# Reshaping an antibody against a CARD domain-containing protein

A helical glutamate, set in a short run of acidic residues, is the landmark of this site on a CARD domain-containing protein from Percomorphaceae fish. Our binder is an antibody Fv.

Target sequence, possibly a single domain of the protein: MLFSVRSQFVDAVSDPVLNKMLDQLLQQDIINDEEKDSVATKTKADKARTLIDMVRKKGARASSDVIKLIRKLDVHLSEKLHLS

Starting design: VH: QVQLQQSGPELVRPGASVKISCKASGYTLTGFSMNWVKQRPGQGLEWIGWILPYNDYAKYNEKFKGKATLTVDKSSSTAFMQLSSLTSEDSAVYFCATGRLRGKAYWGQGTTVTVSS VL: DIVMTQAAFSNPVTLGTSASISCRSSKSLLLSGGINLLYWYLQRPGQSPQLLIYRASNRASGVPDRFSGSGSGTDFALRISRVEAEDVGVYYCGQSLNGTRTFGTGTKLELK

Predicted complex (target, then binder):
Amino acid sequence: MLFSVRSQFVDAVSDPVLNKMLDQLLQQDIINDEEKDSVATKTKADKARTLIDMVRKKGARASSDVIKLIRKLDVHLSEKLHLS
Amino acid sequence: QVQLQQSGPELVRPGASVKISCKASGYTLTGFSMNWVKQRPGQGLEWIGWILPYNDYAKYNEKFKGKATLTVDKSSSTAFMQLSSLTSEDSAVYFCATGRLRGKAYWGQGTTVTVSS
Amino acid sequence: DIVMTQAAFSNPVTLGTSASISCRSSKSLLLSGGINLLYWYLQRPGQSPQLLIYRASNRASGVPDRFSGSGSGTDFALRISRVEAEDVGVYYCGQSLNGTRTFGTGTKLELK
């Protein structure tokens, strides 16, 4: 699912939402400190690409958790990406 | 079960280089960051750097830039640290340790490097 | 650089009593959302370090509930209730703010 929306996610996500996602993913133990730092220091487009690709490589459970997080943090983005 | 197995002890001369290995088993290497930590005899812990096996991105303690080089071989599930231009100050035990994931972090058994003067 | 400060020794403890180890950071470790990037490790004699507490107050998997972490910002503590002989060793606090790590100098827990 995240692969199919990758381009749209990168284009549409805001930097504030990305930063909230990183903090929540750290809090939920989905990413660790090193992973957060490697993403957080990038520009918005690179940050979004790196985050989504990192999550996809972690597997389907992590991808599902990120989809839930998008729905929670940004309803408009969730609707634009057609995330149920 | 997750294990980090480090290469054996090294006795080296000043000015030489050494490459320490850290073989991961029982988990997917790309799922964890890998940290390297130095401990001199009777001293505390000193962070050297970490590497993300996923994309080979590494970050170093400034003190160890030029001294340590971190790499990963995904095909053998092995992380490496090369130490160059060795001096007696580099005599220490070196640990590899995974970053934390799901409340767990794993440490290798340590590799002793002795730089004989 | 963020400096982590610990006393070199705790007060010696009697088995079955509690101990407390303090750690102070030169900068706040508190992120938004209430997350403190502070960790506790134990190194028993002759062993590798092990993670005890992550993000100030969360016990690592397999760590007994007699270990608890507290504090926020710059001041943190590790409490060990009902100290056992296996708890002897050096306790390090560590921080991971801004992707770098520094450790405290370690606090040695000794039995009376």

Numbering is sequential along each chain. Binder residues are marked VH or VL, and unmarked residues belong to the target. All structures and changes in binding here come from computation, not experiment.

The landmark is Glu34, which starts out hydrogen-bonded to VH Ser33 and VH Asn35, packed against VH Trp50 and salt-bridged to VL Arg101. Each round is compared with the parent, the best design so far.

## Round 1: Both chains at once

Our model estimates that VH Ser33Ile, VH Leu52Thr, VL Arg55Tyr and VL Gly99Lys together greatly diminish binding. The variant has no reliable pose, so only the old contacts can guide us. Isoleucine cannot make the side-chain hydrogen bonds that VH Ser33 offers Asn32 and Glu34, and tyrosine lacks the charge that pairs VL Arg55 with Asp29. The packing of VH Leu52 on Glu35 and the backbone bond from VL Gly99 to Asp37 are also at stake. We keep the parent.

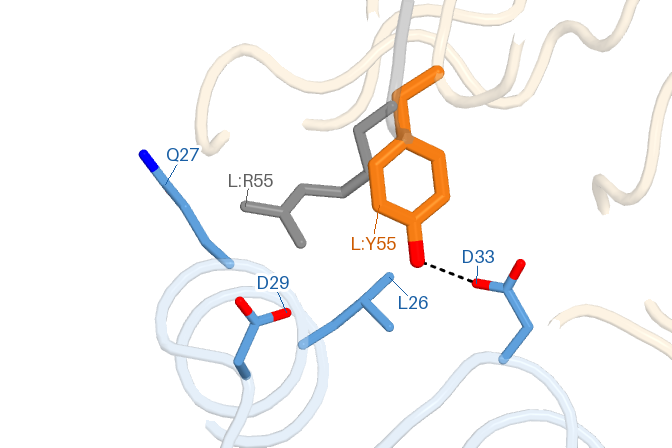
VL Arg55Tyr beside Leu26, Gln27, Asp29 and Asp33, with the old side chain gray, the new one orange and target residues blue. Each close-up shows one of several predicted models, with close polar atoms joined by dashes; only those that persist from model to model count as bonds in the text.

## Round 2: CDR-H1 and CDR-L1

The mutant carries VH Ser33Arg and VL Tyr39Asn; predicted binding is sharply reduced, and the model cannot place it with confidence. Arginine might seem a natural partner for Glu34, but it may be too long for the space serine occupies. The short asparagine may also fail to reach Asp33, to which VL Tyr39 hydrogen-bonds. Neither is retained.

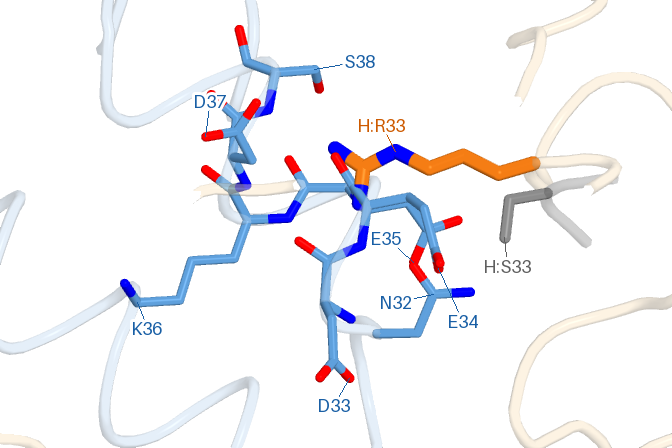
VH Ser33Arg, laid onto the earlier design's pose, near target residues Asn32 through Ser38.

## Round 3: An isomer in CDR-H3

With VH Leu101Ile introduced, predicted affinity holds steady. Neither side chain makes lasting contact with the target. Elsewhere, CDR-H1 gains contacts with Lys58 and Glu35, while VH Trp50, VH Leu52 and VH Arg100 lose those with Asp37, Glu35 and Asn32, respectively. The exchange appears even, and the parent stays.

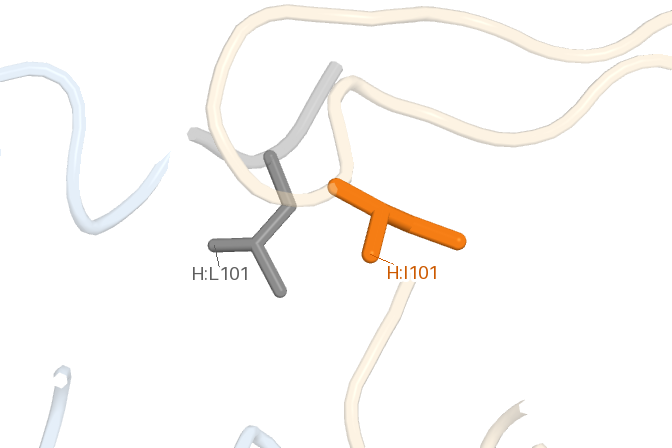
VH Leu101Ile, with the old binder laid onto the new pose and no target residue close enough to draw.

## Round 4: A ring in CDR-L1

After VL Ser32Phe, the binder is expected to hold the target about as tightly as the parent does. A hydrogen bond to Asp23 gives way to packing on Lys20 and Asp23. The added surface may just repay the lost bond, and we do not adopt it.

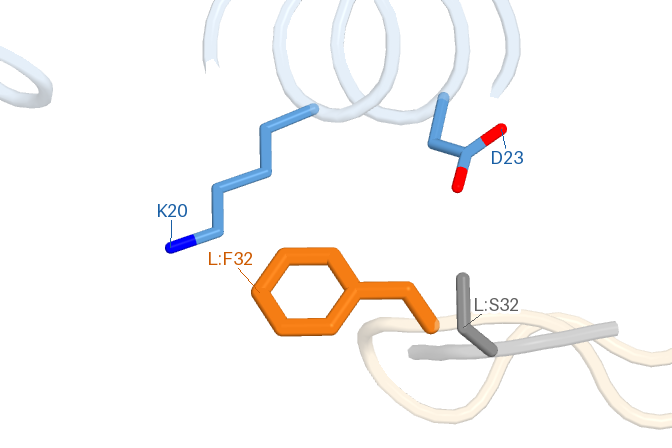
VL Ser32Phe beside Lys20 and Asp23.

## Round 5: Facing Asp29 and Asp33

The model estimates that VH Gly103Tyr with VL Tyr39Lys leaves binding essentially unchanged. The new tyrosine in CDR-H3 packs on Asp29, and the lysine replaces a hydrogen bond to Asp33 with a salt bridge. However, VH Arg100 loses its own bridge to Asp33, and VL Arg101 takes over Asp37 from VH Lys59. The acids seem merely to change partners, so the parent stands.

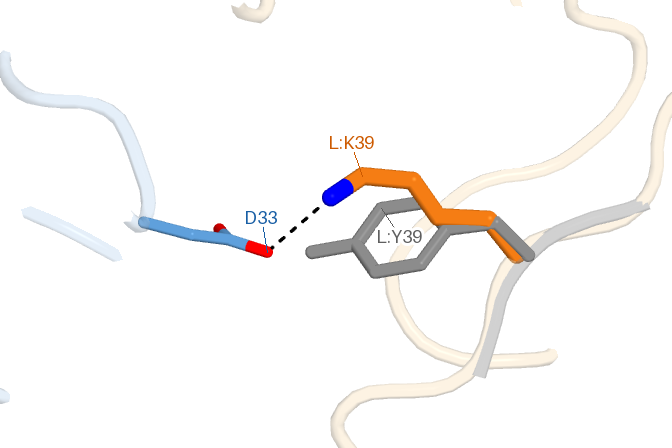
VL Tyr39Lys beside Asp33.

## Round 6: CDR-H1 and CDR-H2

This mutant combines VH Ser33Thr and VH Tyr57Trp; computed binding drops steeply, with no dependable pose. Threonine keeps the hydroxyl but adds a methyl group that could crowd Asn32 and Glu34. Tryptophan could equally be too bulky where VH Tyr57 rests on Ser38. We discard both.

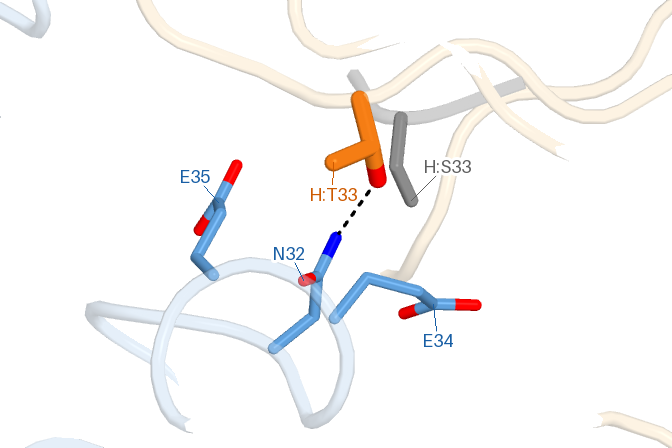
VH Ser33Thr near Asn32, Glu34 and Glu35.

## Round 7: Around the rim

With VH Tyr57Asp, VH Leu101Ile, VL Leu31Ser and VL Gly33Asn introduced, predicted affinity rises. Where tyrosine only packed on Ser38, VH Asp57 hydrogen-bonds to it and forms a salt bridge with Lys42. Even an acidic site has basic spots that suit a carboxylate. VL Asn33 adds a hydrogen bond and packing at Asp23, which glycine did not reach.

VL Ser31 gives up a faint contact with Lys36, and VH Ile101, neutral on its own, comes with the same shifts seen in round 3. The new polar contacts are the likeliest explanation, though neither is tested alone. All four substitutions enter the new parent.

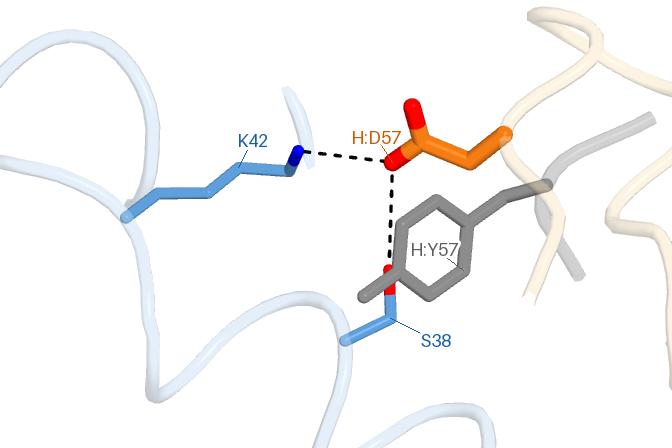
VH Tyr57Asp beside Ser38 and Lys42.

## Round 8: A hydroxyl in CDR-H2

After VH Tyr54Phe, the binder is predicted to grip the target more tightly than the parent does. The tyrosine packs on Thr50 and Asp53, whereas phenylalanine lies against Asp53, Met54 and Lys57. Without its hydroxyl, the ring probably settles more easily onto the methionine and the hydrocarbon stem of the lysine. Here the credit belongs to a single substitution, and we carry it forward.

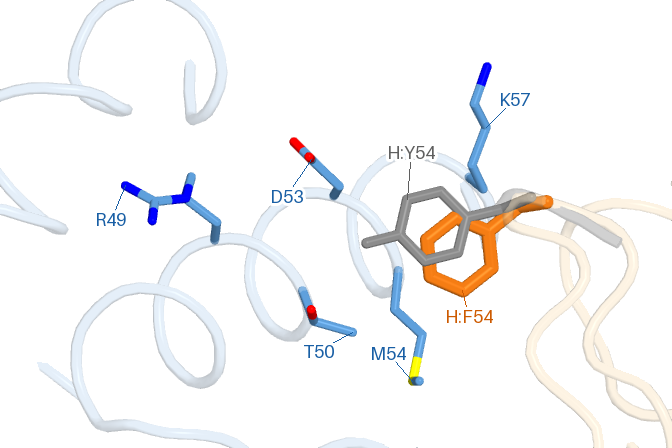
VH Tyr54Phe among Arg49, Thr50, Asp53, Met54 and Lys57.

## Round 9: A flexible chain and a charge reversal

Our model estimates that VH Phe54Met with VH Arg100Asp diminishes binding. Methionine still packs on the helix, but touches Thr50 instead of Lys57. Aspartate forfeits the arginine's salt bridges to Asp29 and Asp33 and brings a negative charge near them. VL Tyr39 and VL Ser96 also lose their hydrogen bonds to Asp33, which new light-chain contacts apparently cannot offset. The parent remains.

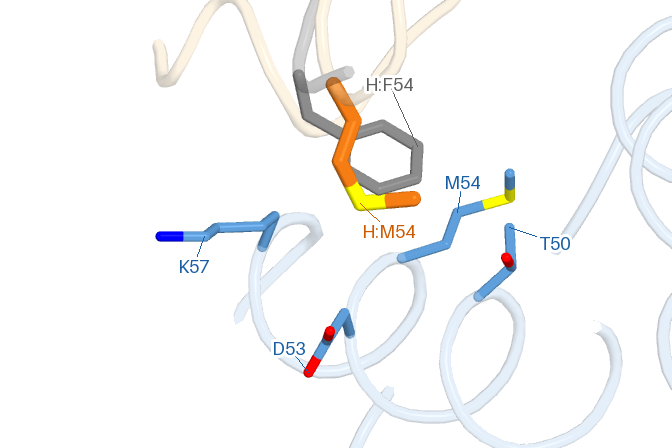
VH Phe54Met beside Thr50, Asp53, Met54 and Lys57.

## Round 10: Flanking Glu34

The mutant pairs VH Ser33Pro with VH Gly99Arg; modelled binding is greatly weakened. Proline packs on Asn32, Glu34 and Glu35 but, with neither a hydroxyl nor a backbone NH, loses serine's hydrogen bonds to them. VH Arg99 bridges to Asp29 while VH Arg100 lets go of it, so there may be little net gain in charge pairing. Both are dropped.

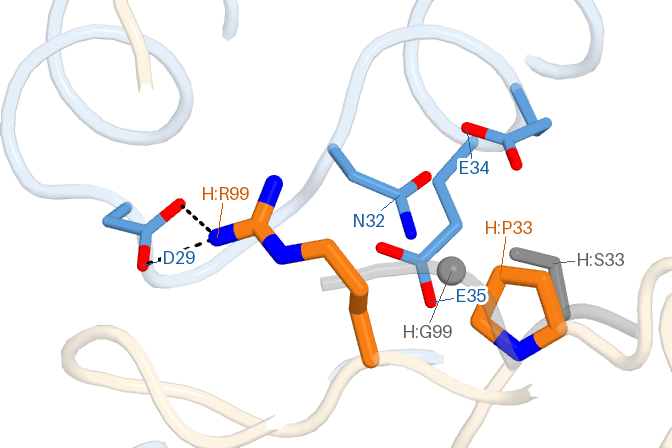
VH Ser33Pro and VH Gly99Arg near Asp29, Asn32, Glu34 and Glu35.

## Round 11: Across the heavy-chain loops

With VH Gly31Val, VH Phe54Ser, VH Gly99Ser and VH Arg100Phe introduced, predicted affinity falls sharply. VH Val31 loses glycine's backbone hydrogen bond to Lys58, and VH Ser54 only grazes Lys57. VH Phe100 packs on Asp29 but cannot form salt bridges. A new hydrogen bond from VH Ser99 to Glu34 seems small compensation, and we keep the parent.

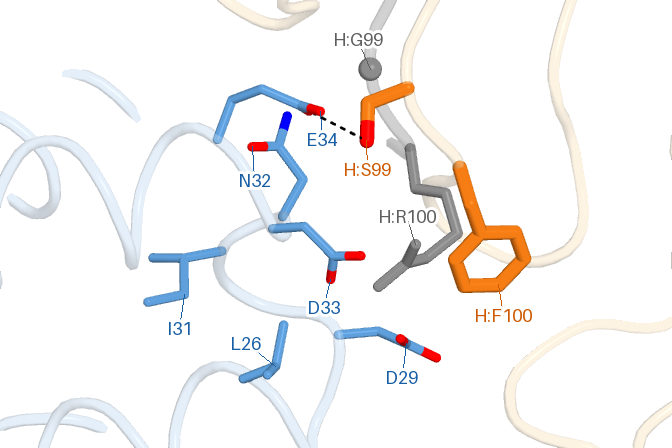
VH Arg100Phe and VH Gly99Ser near Leu26, Asp29, Ile31, Asn32, Asp33 and Glu34.

## Round 12: The neighbors of Glu34 and Asp29

After VH Ser33Tyr, VH Leu52Phe, VL Tyr54Phe and VL Arg101Ser, the binder is expected to hold on far more loosely than the parent does. No trustworthy pose emerges. The heavy-chain substitutions put large rings beside Glu34 and Glu35, while VL Ser101 removes the charge paired with Glu34. Framework residue VL Tyr54 only brushes Asp29 in the parent, making it a weaker suspect. None is kept.

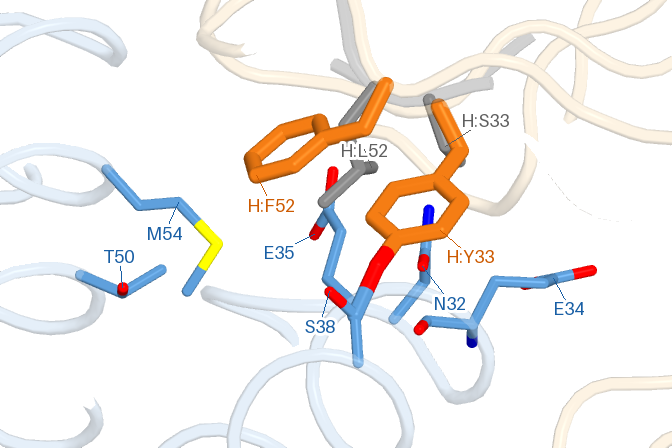
VH Ser33Tyr and VH Leu52Phe near Asn32, Glu34, Glu35, Ser38, Thr50 and Met54.

## Round 13: Another acid in CDR-H2

The model estimates that VH Asn55Asp weakens binding. The asparagine hardly reaches Thr50, whereas aspartate forms a salt bridge with Lys42, already the partner of VH Asp57. Meanwhile, VH Phe54 leaves Met54 and Lys57, and VH Lys59 loses Asp37. The extra bridge may pull the loop out of position, a reminder to check what surrounds any new contact. We retain asparagine.

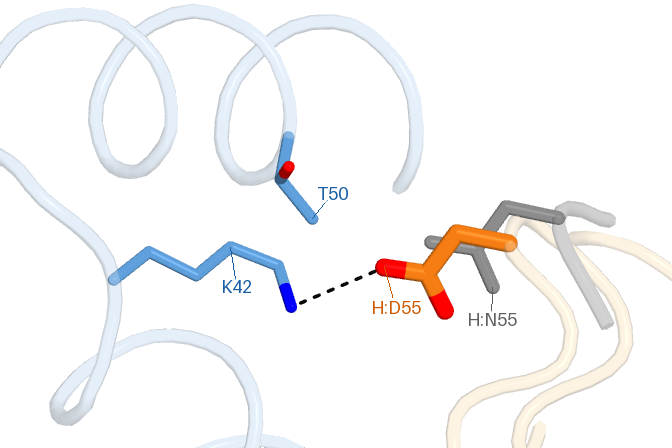
VH Asn55Asp beside Lys42 and Thr50.

## Round 14: A pair of tyrosines

This mutant carries VH Phe54Tyr and VH Arg100Tyr; predicted binding declines. With its hydroxyl restored, VH Tyr54 packs only on Thr50, consistent with round 8. VH Tyr100 lies on Asp29 and Asn32 but gives up the salt bridges. Both may contribute, and the parent is unchanged.

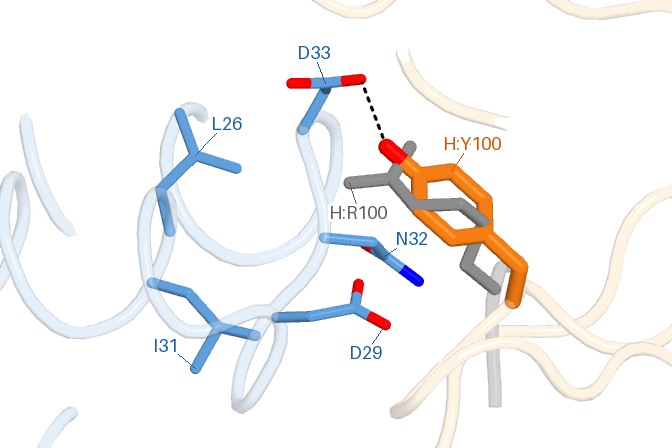
VH Arg100Tyr near Leu26, Asp29, Ile31, Asn32 and Asp33.

## Round 15: Hydrophobic residues in the first loops

With VH Phe32Val and VL Ile35Leu introduced, computed affinity rises. Valine gives up the ring's packing on Lys58, and leucine packs on Leu26 just as isoleucine does, so the direct contacts do not explain the gain. In CDR-H3, VH Arg100 now packs on Asp29 and VH Arg102 on Arg61, despite the like charges of that last pair. The loops may simply fit together better. Both substitutions pass into the new parent.

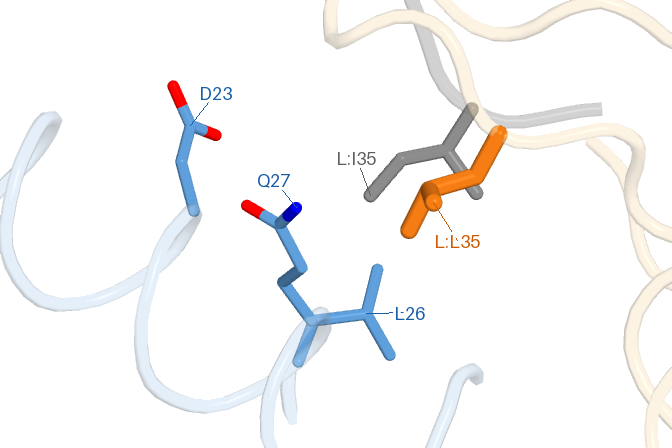
VL Ile35Leu near Asp23, Leu26 and Gln27.

## Round 16: CDR-H1 and CDR-L2

After VH Ser33His and VL Arg55Asn, the binder is predicted to hold the target much more loosely than the parent does, and its pose is uncertain. Histidine can form hydrogen bonds but needs more room than serine. Asparagine is probably too short to reach the backbone of Leu26 and Gln27 as VL Arg55 does. We keep neither.

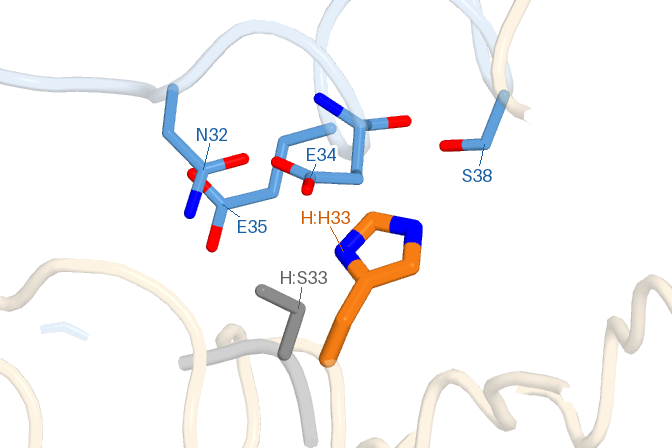
VH Ser33His near Asn32, Glu34, Glu35 and Ser38.

## Round 17: CDR-H2 and CDR-H3

Our model estimates that VH Leu52Asn with VH Gly99Ile greatly diminishes binding, again without a credible pose. VH Leu52 lightly touches Glu35, Ser38 and Met54, and VH Gly99 skims Asn32 and Glu34, so lost contacts explain little. Isoleucine may crowd the space by Glu34, or asparagine may unsettle a hydrophobic spot. The parent stays.

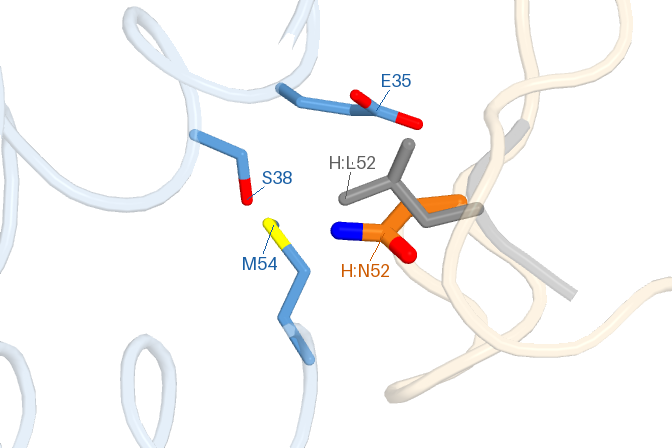
VH Leu52Asn, laid onto the earlier design's pose, near Glu35, Ser38 and Met54.

## The resulting design

The best design is the one from round 15, with a confidently modelled interface and predicted binding far stronger than at the start. It carries VH Phe32Val, VH Tyr54Phe, VH Tyr57Asp, VH Leu101Ile, VL Leu31Ser, VL Gly33Asn and VL Ile35Leu.

Final design: VH: QVQLQQSGPELVRPGASVKISCKASGYTLTGVSMNWVKQRPGQGLEWIGWILPFNDDAKYNEKFKGKATLTVDKSSSTAFMQLSSLTSEDSAVYFCATGRIRGKAYWGQGTTVTVSS VL: DIVMTQAAFSNPVTLGTSASISCRSSKSLLSSNGLNLLYWYLQRPGQSPQLLIYRASNRASGVPDRFSGSGSGTDFALRISRVEAEDVGVYYCGQSLNGTRTFGTGTKLELK

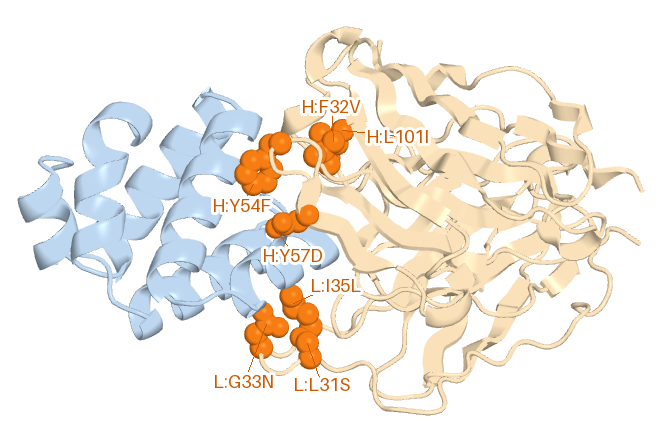
The whole final complex, with the target pale blue, the binder pale orange and side chains that differ from the start as orange spheres.

## What this target wants

At the center, the predictions favor surrounding Glu34 with small hydrogen-bonding residues, VH Ser33 and VH Asn35, backed by the ring of VH Trp50 and the charge of VL Arg101. The nearby acids suit cations and hydroxyls: VH Arg100 for Asp29 and Asp33, VH Lys59 for Asp37, and VL Tyr39 and VL Ser96 for Asp33. The long VL Arg55 reaches the backbone of Leu26 and Gln27.

At the rim, the predictions most clearly favor a nonpolar ring, VH Phe54, against Met54 and Lys57. The improved designs also bring VH Asp57 to Ser38 and Lys42, VL Asn33 to Asp23 and the aliphatic VL Leu35 to Leu26.

The predictions argue against replacing VH Ser33, VH Gly99 or VH Arg100. Every such variant fares worse, although each also carries other substitutions. They likewise discourage a second acid at VH position 55, and they do not reward new salt bridges that come at the cost of existing contacts.